Reshaping a nanobody against a bacterial thiol reductase

The target is a bacterial glutathione-dependent thiol reductase, possibly a single domain of it: MKPITIYGIPNCDTMKKARSWLEAHGVDYAFHDYKKAGIDAEGLAAWSKKVGWETLLNRAGTTFRKLADSDKQDLNEAKAIALMVAQPSLIKRPVLEIGGGKLLVGFKPETYATALPG

The starting binder is a nanobody (VHH): QVQLVESGGGLVQAGGSLRLSCAASGFTFSSNYFYWYRQAPGKEREWVAAINTDSSLIRYADSVKGRFTISRDNAKNTVYLQMNSLKPEDTAVYYCNVLYIYGDSSFKTYWGQGTQVTVSA

Predicted structure:
């Protein structure tokens, strides 16, 4: 049985809130740091099938805005995945992977409370 | 048929250097991003480095930044990983990886068989 895993980076306010919520509610979880371990294309493709590449790709942040125009033009699923593998900071955070293939992107206490045993 | 063949692994003392090569065939090399991953015994595979088509985007995992350099030679269809200042924690099988794009949502991932790197104290 694969453990519940939260993906992201440690110094993000939303990550801190999500991890604090999990700890306060007694949820055992593993933390996957994108910057230390990254993520591969196969993993991102599986996530994209569940939630869509547009949900996963962070276009709002400075990391995306600083990309060369050629990397930002004519985005599609395949190009977005290549970018996120190459630059994990472009992946929205947190991503919570729950047993049974369930995936939550971003943190809202209500969404976590609904998806996890209360 | 898409093939990736890694080479250049071996046994080296801590502080030493190795250069890994990934020879690619069966597809248009210059149109694809390349990645290095590694897997230590009993651990999950982890991302190490990435390079885009023209080397204008290069990224490293924090654990190797400043010590490893990814590069590519489009004329030789080869991706390299220069590994300097090696540490025992760099011991792993190193894998070359390509995300082969043939459509807007159509891609396949291909992996090499890996090359062992062992760093002794």
């Amino acid at each position: 049985m694969k453990p519940i895993t939260i993906y992201g980076i440690p110094n993000c306010d939303t990550m801190k809130k999500a991890r604090s919520w999990l700890e306060a509610h007694g949820v055992d979880y593993a933390f996957h740091d994108y910057k230390k371990a990254g993520i591969d294309a196969e993993g991102l493709a599986a996530w994209s099938k569940k939630v869509g590449w547009e949900t996963l790709l962070n276009r709002a942040g400075t990391t995306f805005r600083k990309l060369a125009d050629s990397d930002k033009q004519d985005l599609n699923e395949a190009k977005a995945i290549a970018l996120m593998v190459a630059q994990p900071s472009l992946i929205k955070r947190p991503v919570l992977e729950i047993g049974g293939g369930k995936l939550l992107v971003g943190f809202k206490p209500e969404t976590y409370a609904t998806a996890l045993p209360g | 048929q898409v093939q990736l063949v890694e080479s250049g692994g071996g046994l080296v003392q801590a502080g030493g250097s190795l250069r890994l090569s990934c020879a690619a065939s069966g597809f248009t090399f210059s149109s694809n991003y390349f990645y290095w991953y590694r897997q230590a015994p009993g651990k999950e595979r982890e991302w190490v480095a990435a390079i885009n088509t023209d080397s204008s985007l290069i990224r490293y995992a924090d654990s190797v930044k400043g010590r490893f350099t990814i590069s590519r030679d489009n004329a030789k269809n080869t991706v390299y990983l220069q590994m300097n200042s090696l540490k025992p924690e760099d011991t792993a099988v190193y894998y070359c990886n390509v995300l082969y794009i043939y459509g807007d949502s159509s891609f396949k991932t291909y992996w090499g068989q890996g090359t062992q790197v062992t760093v002794s104290a």

The site centres on a largely nonpolar helical face formed by target Ala78, Ile81, Ala82, Leu83, Val85 and Ala86, with Ala41 alongside. A polar edge includes target Ser70, Asp71, Asp74 and Asn76. Numbering runs sequentially along each chain, without an antibody scheme.

All structures and outcomes here are computed, and none comes from measurement. Each design is built on the current lead, at first the starting nanobody, and its mutations carry forward only if it takes over that role.

What happens when L57I is paired with G103D? Binder Leu57 in CDR2 grazes target Leu67, Asp71, Leu83 and Ala86, while Gly103 in CDR3 brushes Ala78. The design underperforms badly in silico and yields no reliable binding mode. Branching near the backbone at 57 or losing glycine's flexibility at 103 could be responsible.

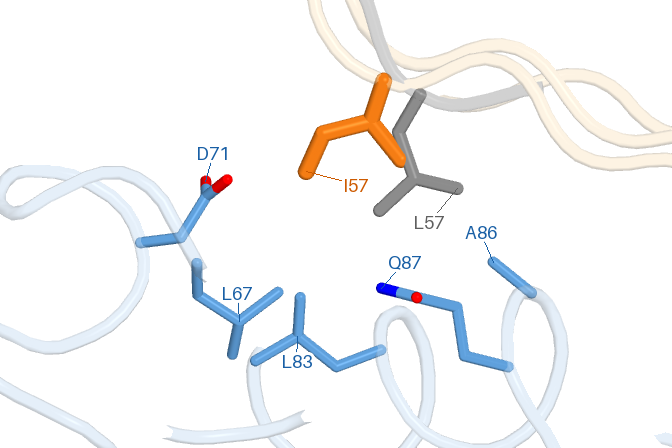
L57I is shown near target Leu67, Asp71, Leu83 and Ala86, with the old side chain gray, the new one orange and target residues blue. The close-ups each come from a single predicted structure, whose polar contacts are dashed; the description keeps to bonds found in a majority of the models.

Does D54S make a difference? Binder Asp54 in CDR2 has no consistent contact with the target. The prediction is essentially unchanged. Serine makes no lasting contact either, so the charge probably matters little in this pose.

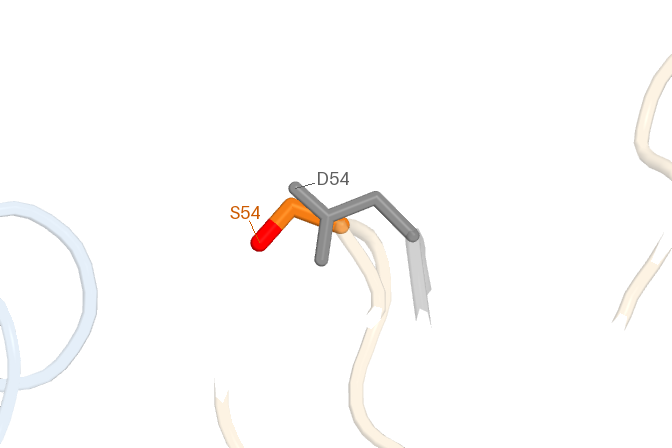
D54S is shown with no target residue close enough to draw.

How do Y33F and N52S fare together? Binder Tyr33 in CDR1 hydrogen-bonds to target Asp71 and rests against Ala82 and Ala86, while Asn52 in CDR2 only skims Asp71. The pair gives a predicted gain and becomes the current lead. Phe33 lies against target Ala82 and Leu83, and Ser52 still skims Asp71. Binder Ser56 now hydrogen-bonds to Asp71, and binder Asp54 bonds to target Ser70, though its charge comes close to Asp71. CDR2 may be taking over the polar role of the tyrosine hydroxyl, but neither mutation can be credited alone.

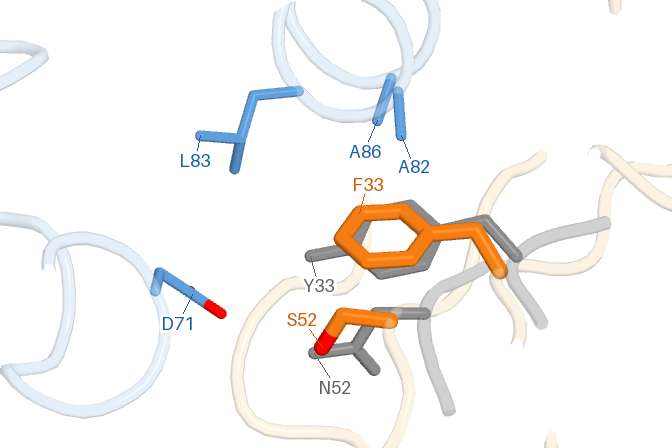
Y33F and N52S are shown with target Asp71, Ala82, Leu83 and Ala86.

What about S56K with L99Y? Binder Ser56 supplies that new bond to target Asp71, and Leu99 in CDR3 sits against Ala41 and Ala82. The predicted loss is large, and no dependable pose emerges. Lysine may be too long to replace the serine bond despite its complementary charge, or tyrosine may crowd the helices.

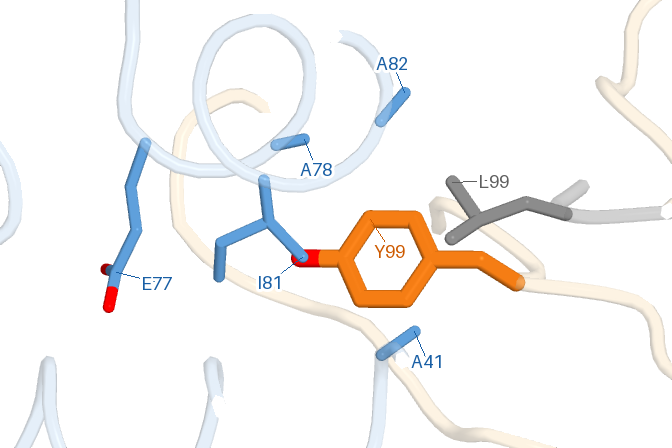
L99Y is shown among target Ala41, Ala78, Ile81 and Ala82.

What does D54S do in this new setting? Binder Asp54 now hydrogen-bonds to target Ser70 while lying near the like-charged Asp71. The design comes out level with the current lead. Ser54 only brushes target Ala68, Ser70 and Asp71, while binder Ser52 gains a bond to Asp71 and Leu57 meets target Leu67. Relief from repulsion plausibly offsets the lost bond.

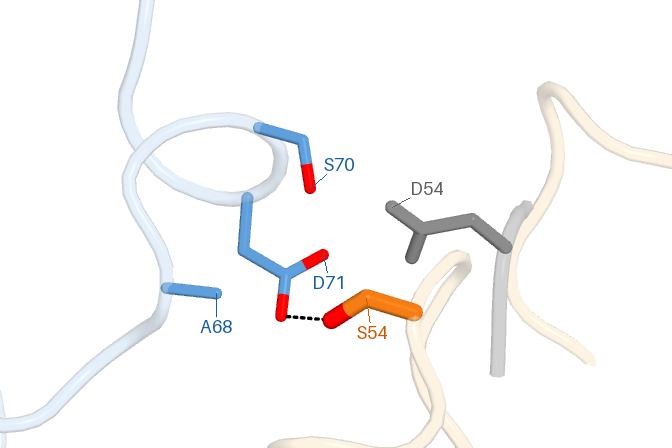
D54S is shown beside target Ala68, Ser70 and Asp71.

How does the interface respond to L99N? Binder Leu99 offers a nonpolar surface to target Ala41 and Ala82. There is no clear predicted change. Asparagine keeps the Ala41 contact, although binder Asp104 loses its hydrogen bonds to target Asn76, Glu77 and Ala78. A side chain of similar size seems acceptable here, even a polar one.

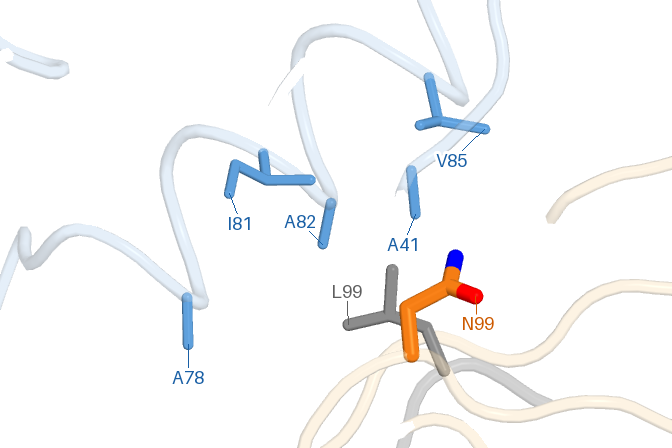
L99N is shown with target Ala41, Ile81, Ala82 and Val85.

What follows from Y35P and L57F? Binder Tyr35 in CDR1 hydrogen-bonds to the backbone of target Ala82 and covers Val85 and Ala86, while Leu57 lightly touches the patch around Leu67. This design underperforms in silico. The pose shifts, and Pro35 retains only Val85, though Phe57 presses against target Leu67, Leu83 and Ala86. Losing the tyrosine's bond may outweigh that added packing, but the two effects are not separated.

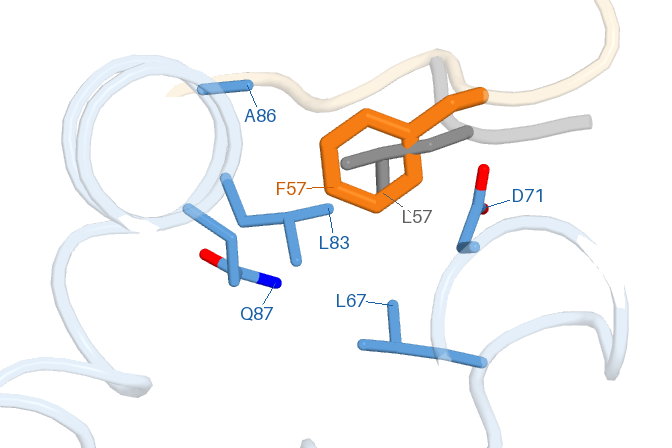
L57F is shown near target Leu67, Leu83 and Ala86.

Where do L99F and F107D lead? Binder Leu99 touches target Ala41 and Ala82, and Phe107 in CDR3 spans Ala41, Ala45, Ala78 and Ile81. The result is a steep predicted loss, with no trustworthy placement of the binder. A ring at 99 may again be too bulky, and aspartate at 107 would put a charge against nonpolar residues. Either could explain it.

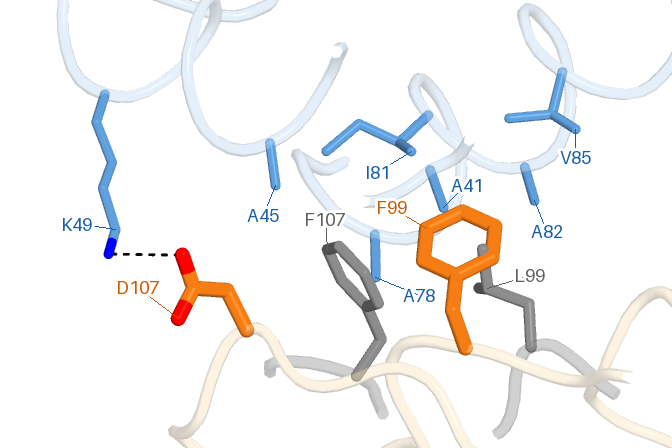
L99F and F107D are shown with target Ala41, Ala45, Ala78, Ile81 and Ala82.

What is the effect of D104M? Binder Asp104 in CDR3 leans on and hydrogen-bonds to target Asn76, and its backbone bonds to those of Glu77 and Ala78. The design holds even in silico. Methionine gives up the Asn76 bond but keeps the packing and both backbone bonds, suggesting that the main chain does most of the work.

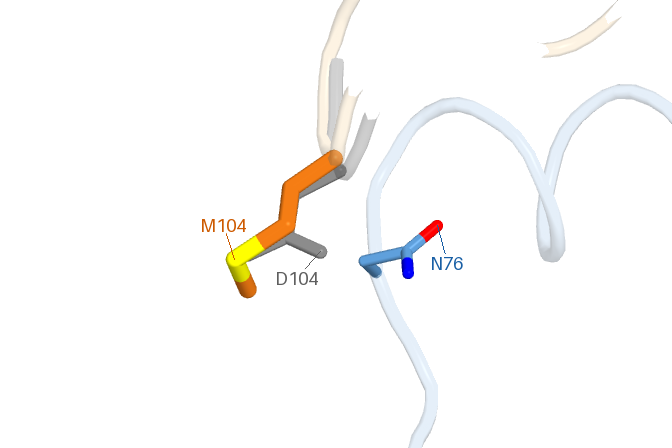
D104M is shown next to target Asn76.

And D104S? It replaces the same binder aspartate, bonded to target Asn76, with a small polar residue. Again the prediction hardly moves. Serine preserves the same contacts as methionine, so this position appears indifferent to side-chain size and charge.

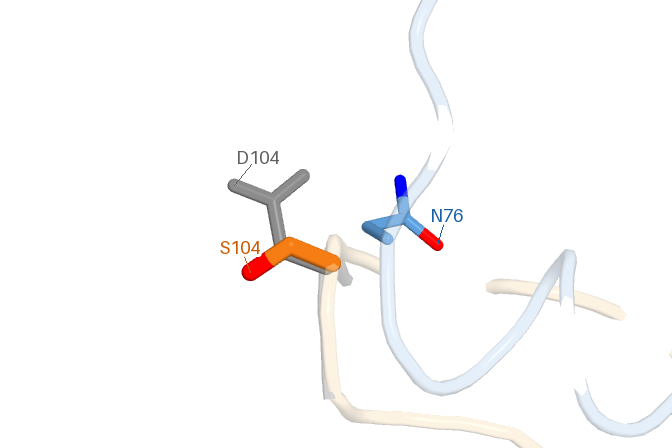
D104S is shown next to target Asn76.

What comes of L57G? Binder Leu57 has only glancing contact with target Leu67, Asp71, Leu83 and Ala86. Removing its side chain brings a predicted loss. Glycine makes no stable contact, and binder Ser56 loses its bond to Asp71. The leucine may help hold CDR2 in place, which a flexible glycine would do less well.

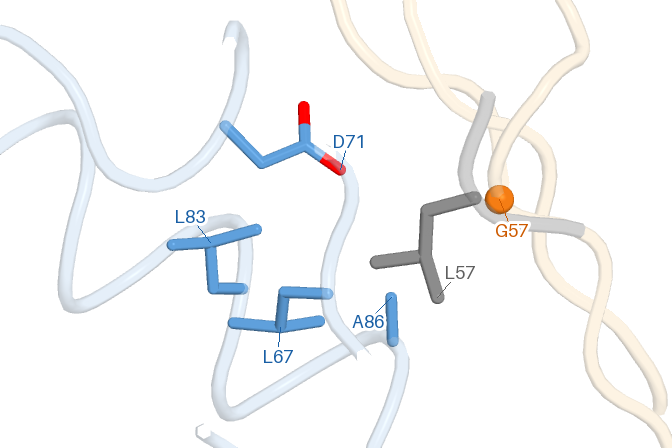
L57G is shown with target Leu67, Asp71, Leu83 and Ala86.

How does F107V compare? The ring of binder Phe107 stretches over target Ala41, Ala45, Ala78 and Ile81. This design outperforms the current lead in silico and replaces it. Valine touches only Ala78 and Ile81, but binder Phe33 now meets target Asp71, Tyr35 settles against Ala82, and Thr53 hydrogen-bonds to Asp71. Some contacts go, including the bond from binder Asp54 to target Ser70. A smaller group that stays nonpolar may let the other loops seat better.

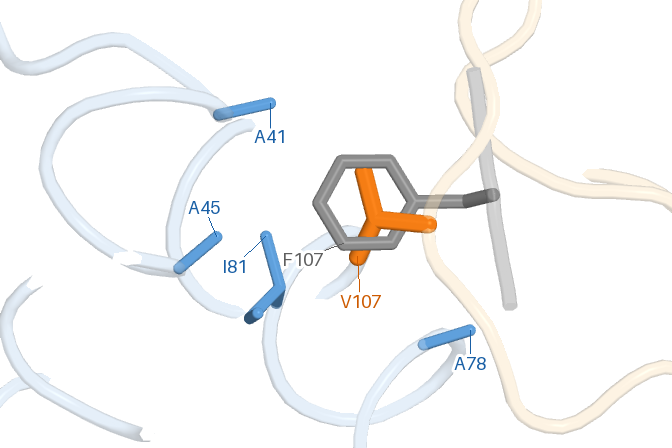
F107V is shown with target Ala41, Ala45, Ala78 and Ile81.

What does D54S do with Val107 in place? Binder Asp54 still lies close to target Asp71 but no longer bonds to Ser70. This time there is a predicted gain, and the design becomes the current lead. Ser54 grazes target Ala68, Ser70 and Asp71, and binder Leu57 rests on target Leu67. The likely difference is that removing the repulsion now costs no hydrogen bond. The value of a mutation can depend on the pose it is made in.

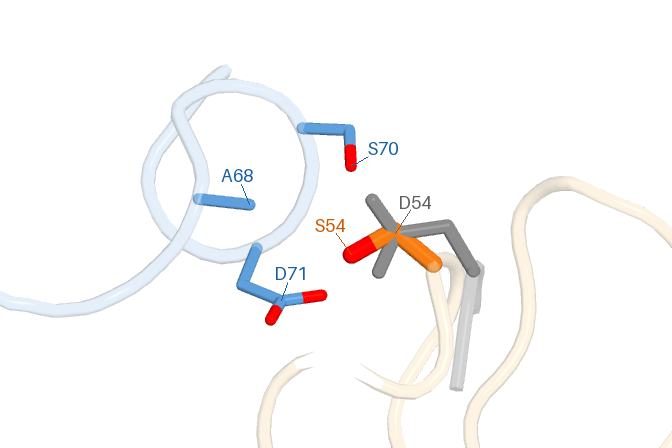
D54S is shown near target Ala68, Ser70 and Asp71.

What happens with Y100A? Binder Tyr100 in CDR3 lies across target Ala78, Lys79 and Ala82. The design underperforms in silico. Alanine has no persistent target contact, and binder Tyr35 and Leu99 lose packing against target Ala82 and Val85, respectively. The ring probably both covers the helix and steadies its neighbours.

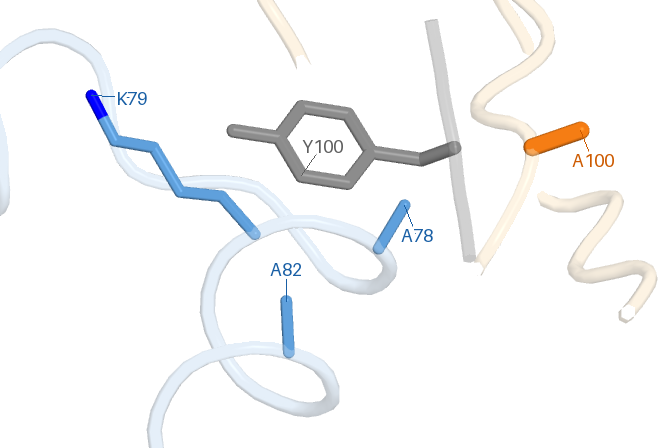
Y100A is shown with target Ala78, Lys79 and Ala82.

What about Y100E? It puts a negative charge where binder Tyr100 meets target Lys79 and the two alanines. The outcome is a predicted loss. Glutamate forms no salt bridge or other lasting contact, the pose shifts, and binder Thr53 loses bonds to target Ser70 and Asp71. A potential charge pair appears to be a poor substitute for the ring's broad surface.

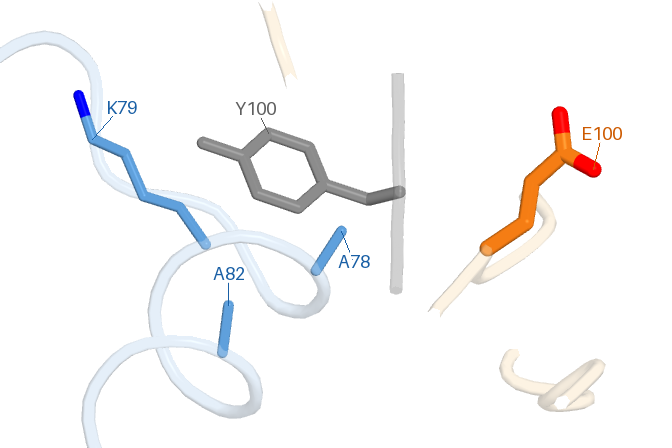
Y100E is shown with target Ala78, Lys79 and Ala82.

How do Y100D and K108E perform together? Binder Tyr100 covers target Ala78, Lys79 and Ala82, whereas Lys108 has no regular target contact. The pair underperforms by a wide margin in silico. Asp100 only skims Ala78, Glu108 stays out of contact, and binder Thr53 again loses bonds. The missing ring likely contributes, though the contacts do not explain why the drop is so large.

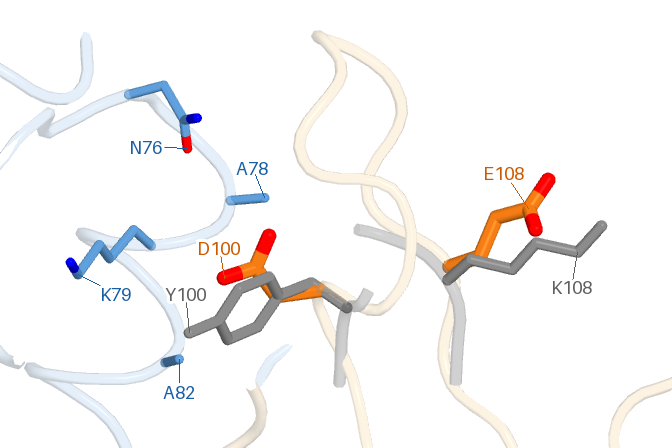
Y100D and K108E are shown with target Asn76, Ala78, Lys79 and Ala82.

What results from Y35S with S54R? Binder Tyr35 bonds to the backbone of target Ala82 and covers Ala82, Val85 and Ala86, while Ser54 brushes Ala68, Ser70 and Asp71. A large predicted loss follows, with no credible pose. Serine is probably too short to do the tyrosine's job, and arginine may add a misfit of its own.

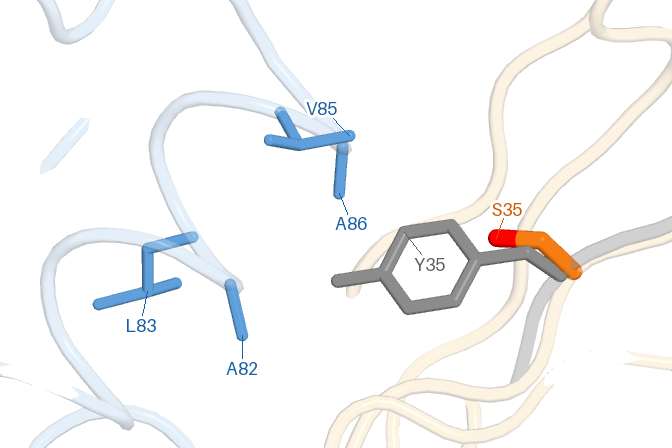
Y35S, laid onto the earlier design's pose, is shown with target Ala82, Leu83, Val85 and Ala86.

What does R59W do? Binder Arg59 in CDR2 lies along target Gln87 and Pro88. The design underperforms severely in silico. The nanobody adopts a different pose, with Trp59 bonding to target Glu77 and resting against Glu77 and Ala78. The rigid ring may not fit where the flexible arginine lay, so these contacts come at the cost of the earlier arrangement.

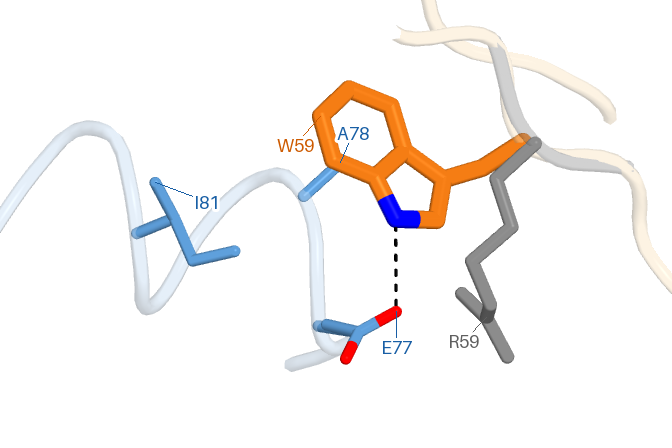
R59W, with the old binder laid onto the new pose, is shown near target Glu77, Ala78 and Ile81.

How does Y35V fare? It swaps binder Tyr35, with its bond to target Ala82 and its cover over Val85 and Ala86, for a small nonpolar residue. The prediction is a loss. Valine only grazes Val85, and the pose shifts. Binder framework residues Arg45 and Trp47 engage target Asp40 and Lys36, while CDR2 loses bonds to Ser70 and Asp71. As with proline and serine, the missing reach and hydrogen bond are the likely cause.

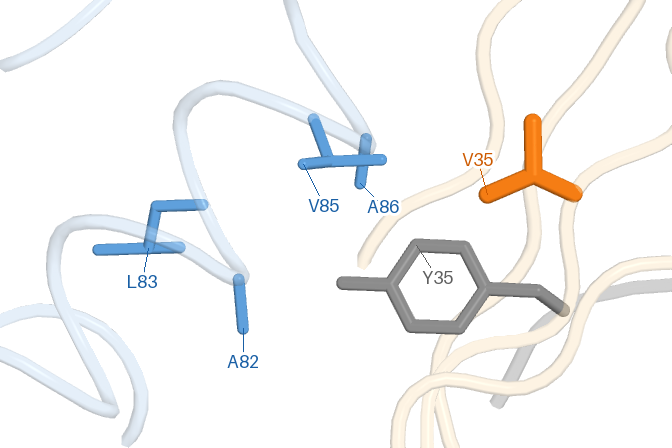
Y35V is shown with target Ala82, Leu83, Val85 and Ala86.

The best design overall carries Y33F, N52S, D54S and F107V. It far outperforms the start in silico, although its predicted interface is only moderately confident. Its sequence is: QVQLVESGGGLVQAGGSLRLSCAASGFTFSSNFFYWYRQAPGKEREWVAAISTSSSLIRYADSVKGRFTISRDNAKNTVYLQMNSLKPEDTAVYYCNVLYIYGDSSVKTYWGQGTQVTVSA

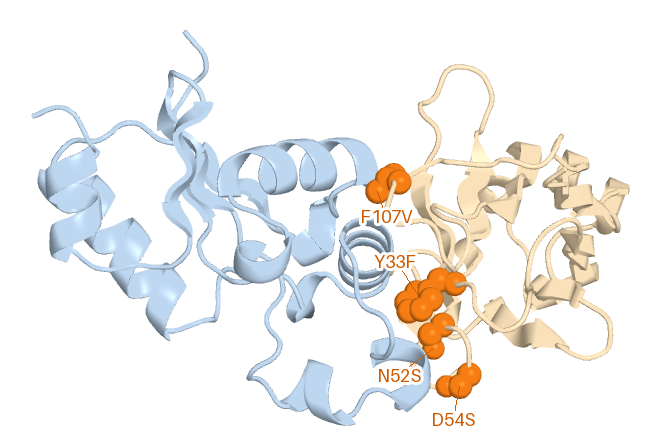
The final complex is shown with the target pale blue, the binder pale orange and the side chains that differ from the start as orange spheres.

What does this target want from a binder? The predictions favor aromatic cover over its alanine-rich helix. Binder Tyr35 supplies a ring and a bond to the backbone of target Ala82, Tyr100 spans target Ala78, Lys79 and Ala82, and Phe33, introduced together with Ser52, reaches target Leu83 and Ala86. Moderate sizes suit the flanking binder positions: valine at 107, leucine at 57, and leucine or asparagine at 99.

Around target Ser70 and Asp71, the predictions favor small, neutral hydroxyl residues, as in binder Ser52, Thr53, Ser54 and Ser56. Binder Arg59 is worth keeping beside target Gln87 and Pro88, while position 104 tolerates varied side chains. They disfavor shrinking either key tyrosine, glycine at 57, tryptophan at 59, and an acid that faces target Asp71 with no compensating bond. Rings at 99, aspartate at 107 and long basic residues at 54 or 56 are also suspect, though each is seen only alongside another mutation.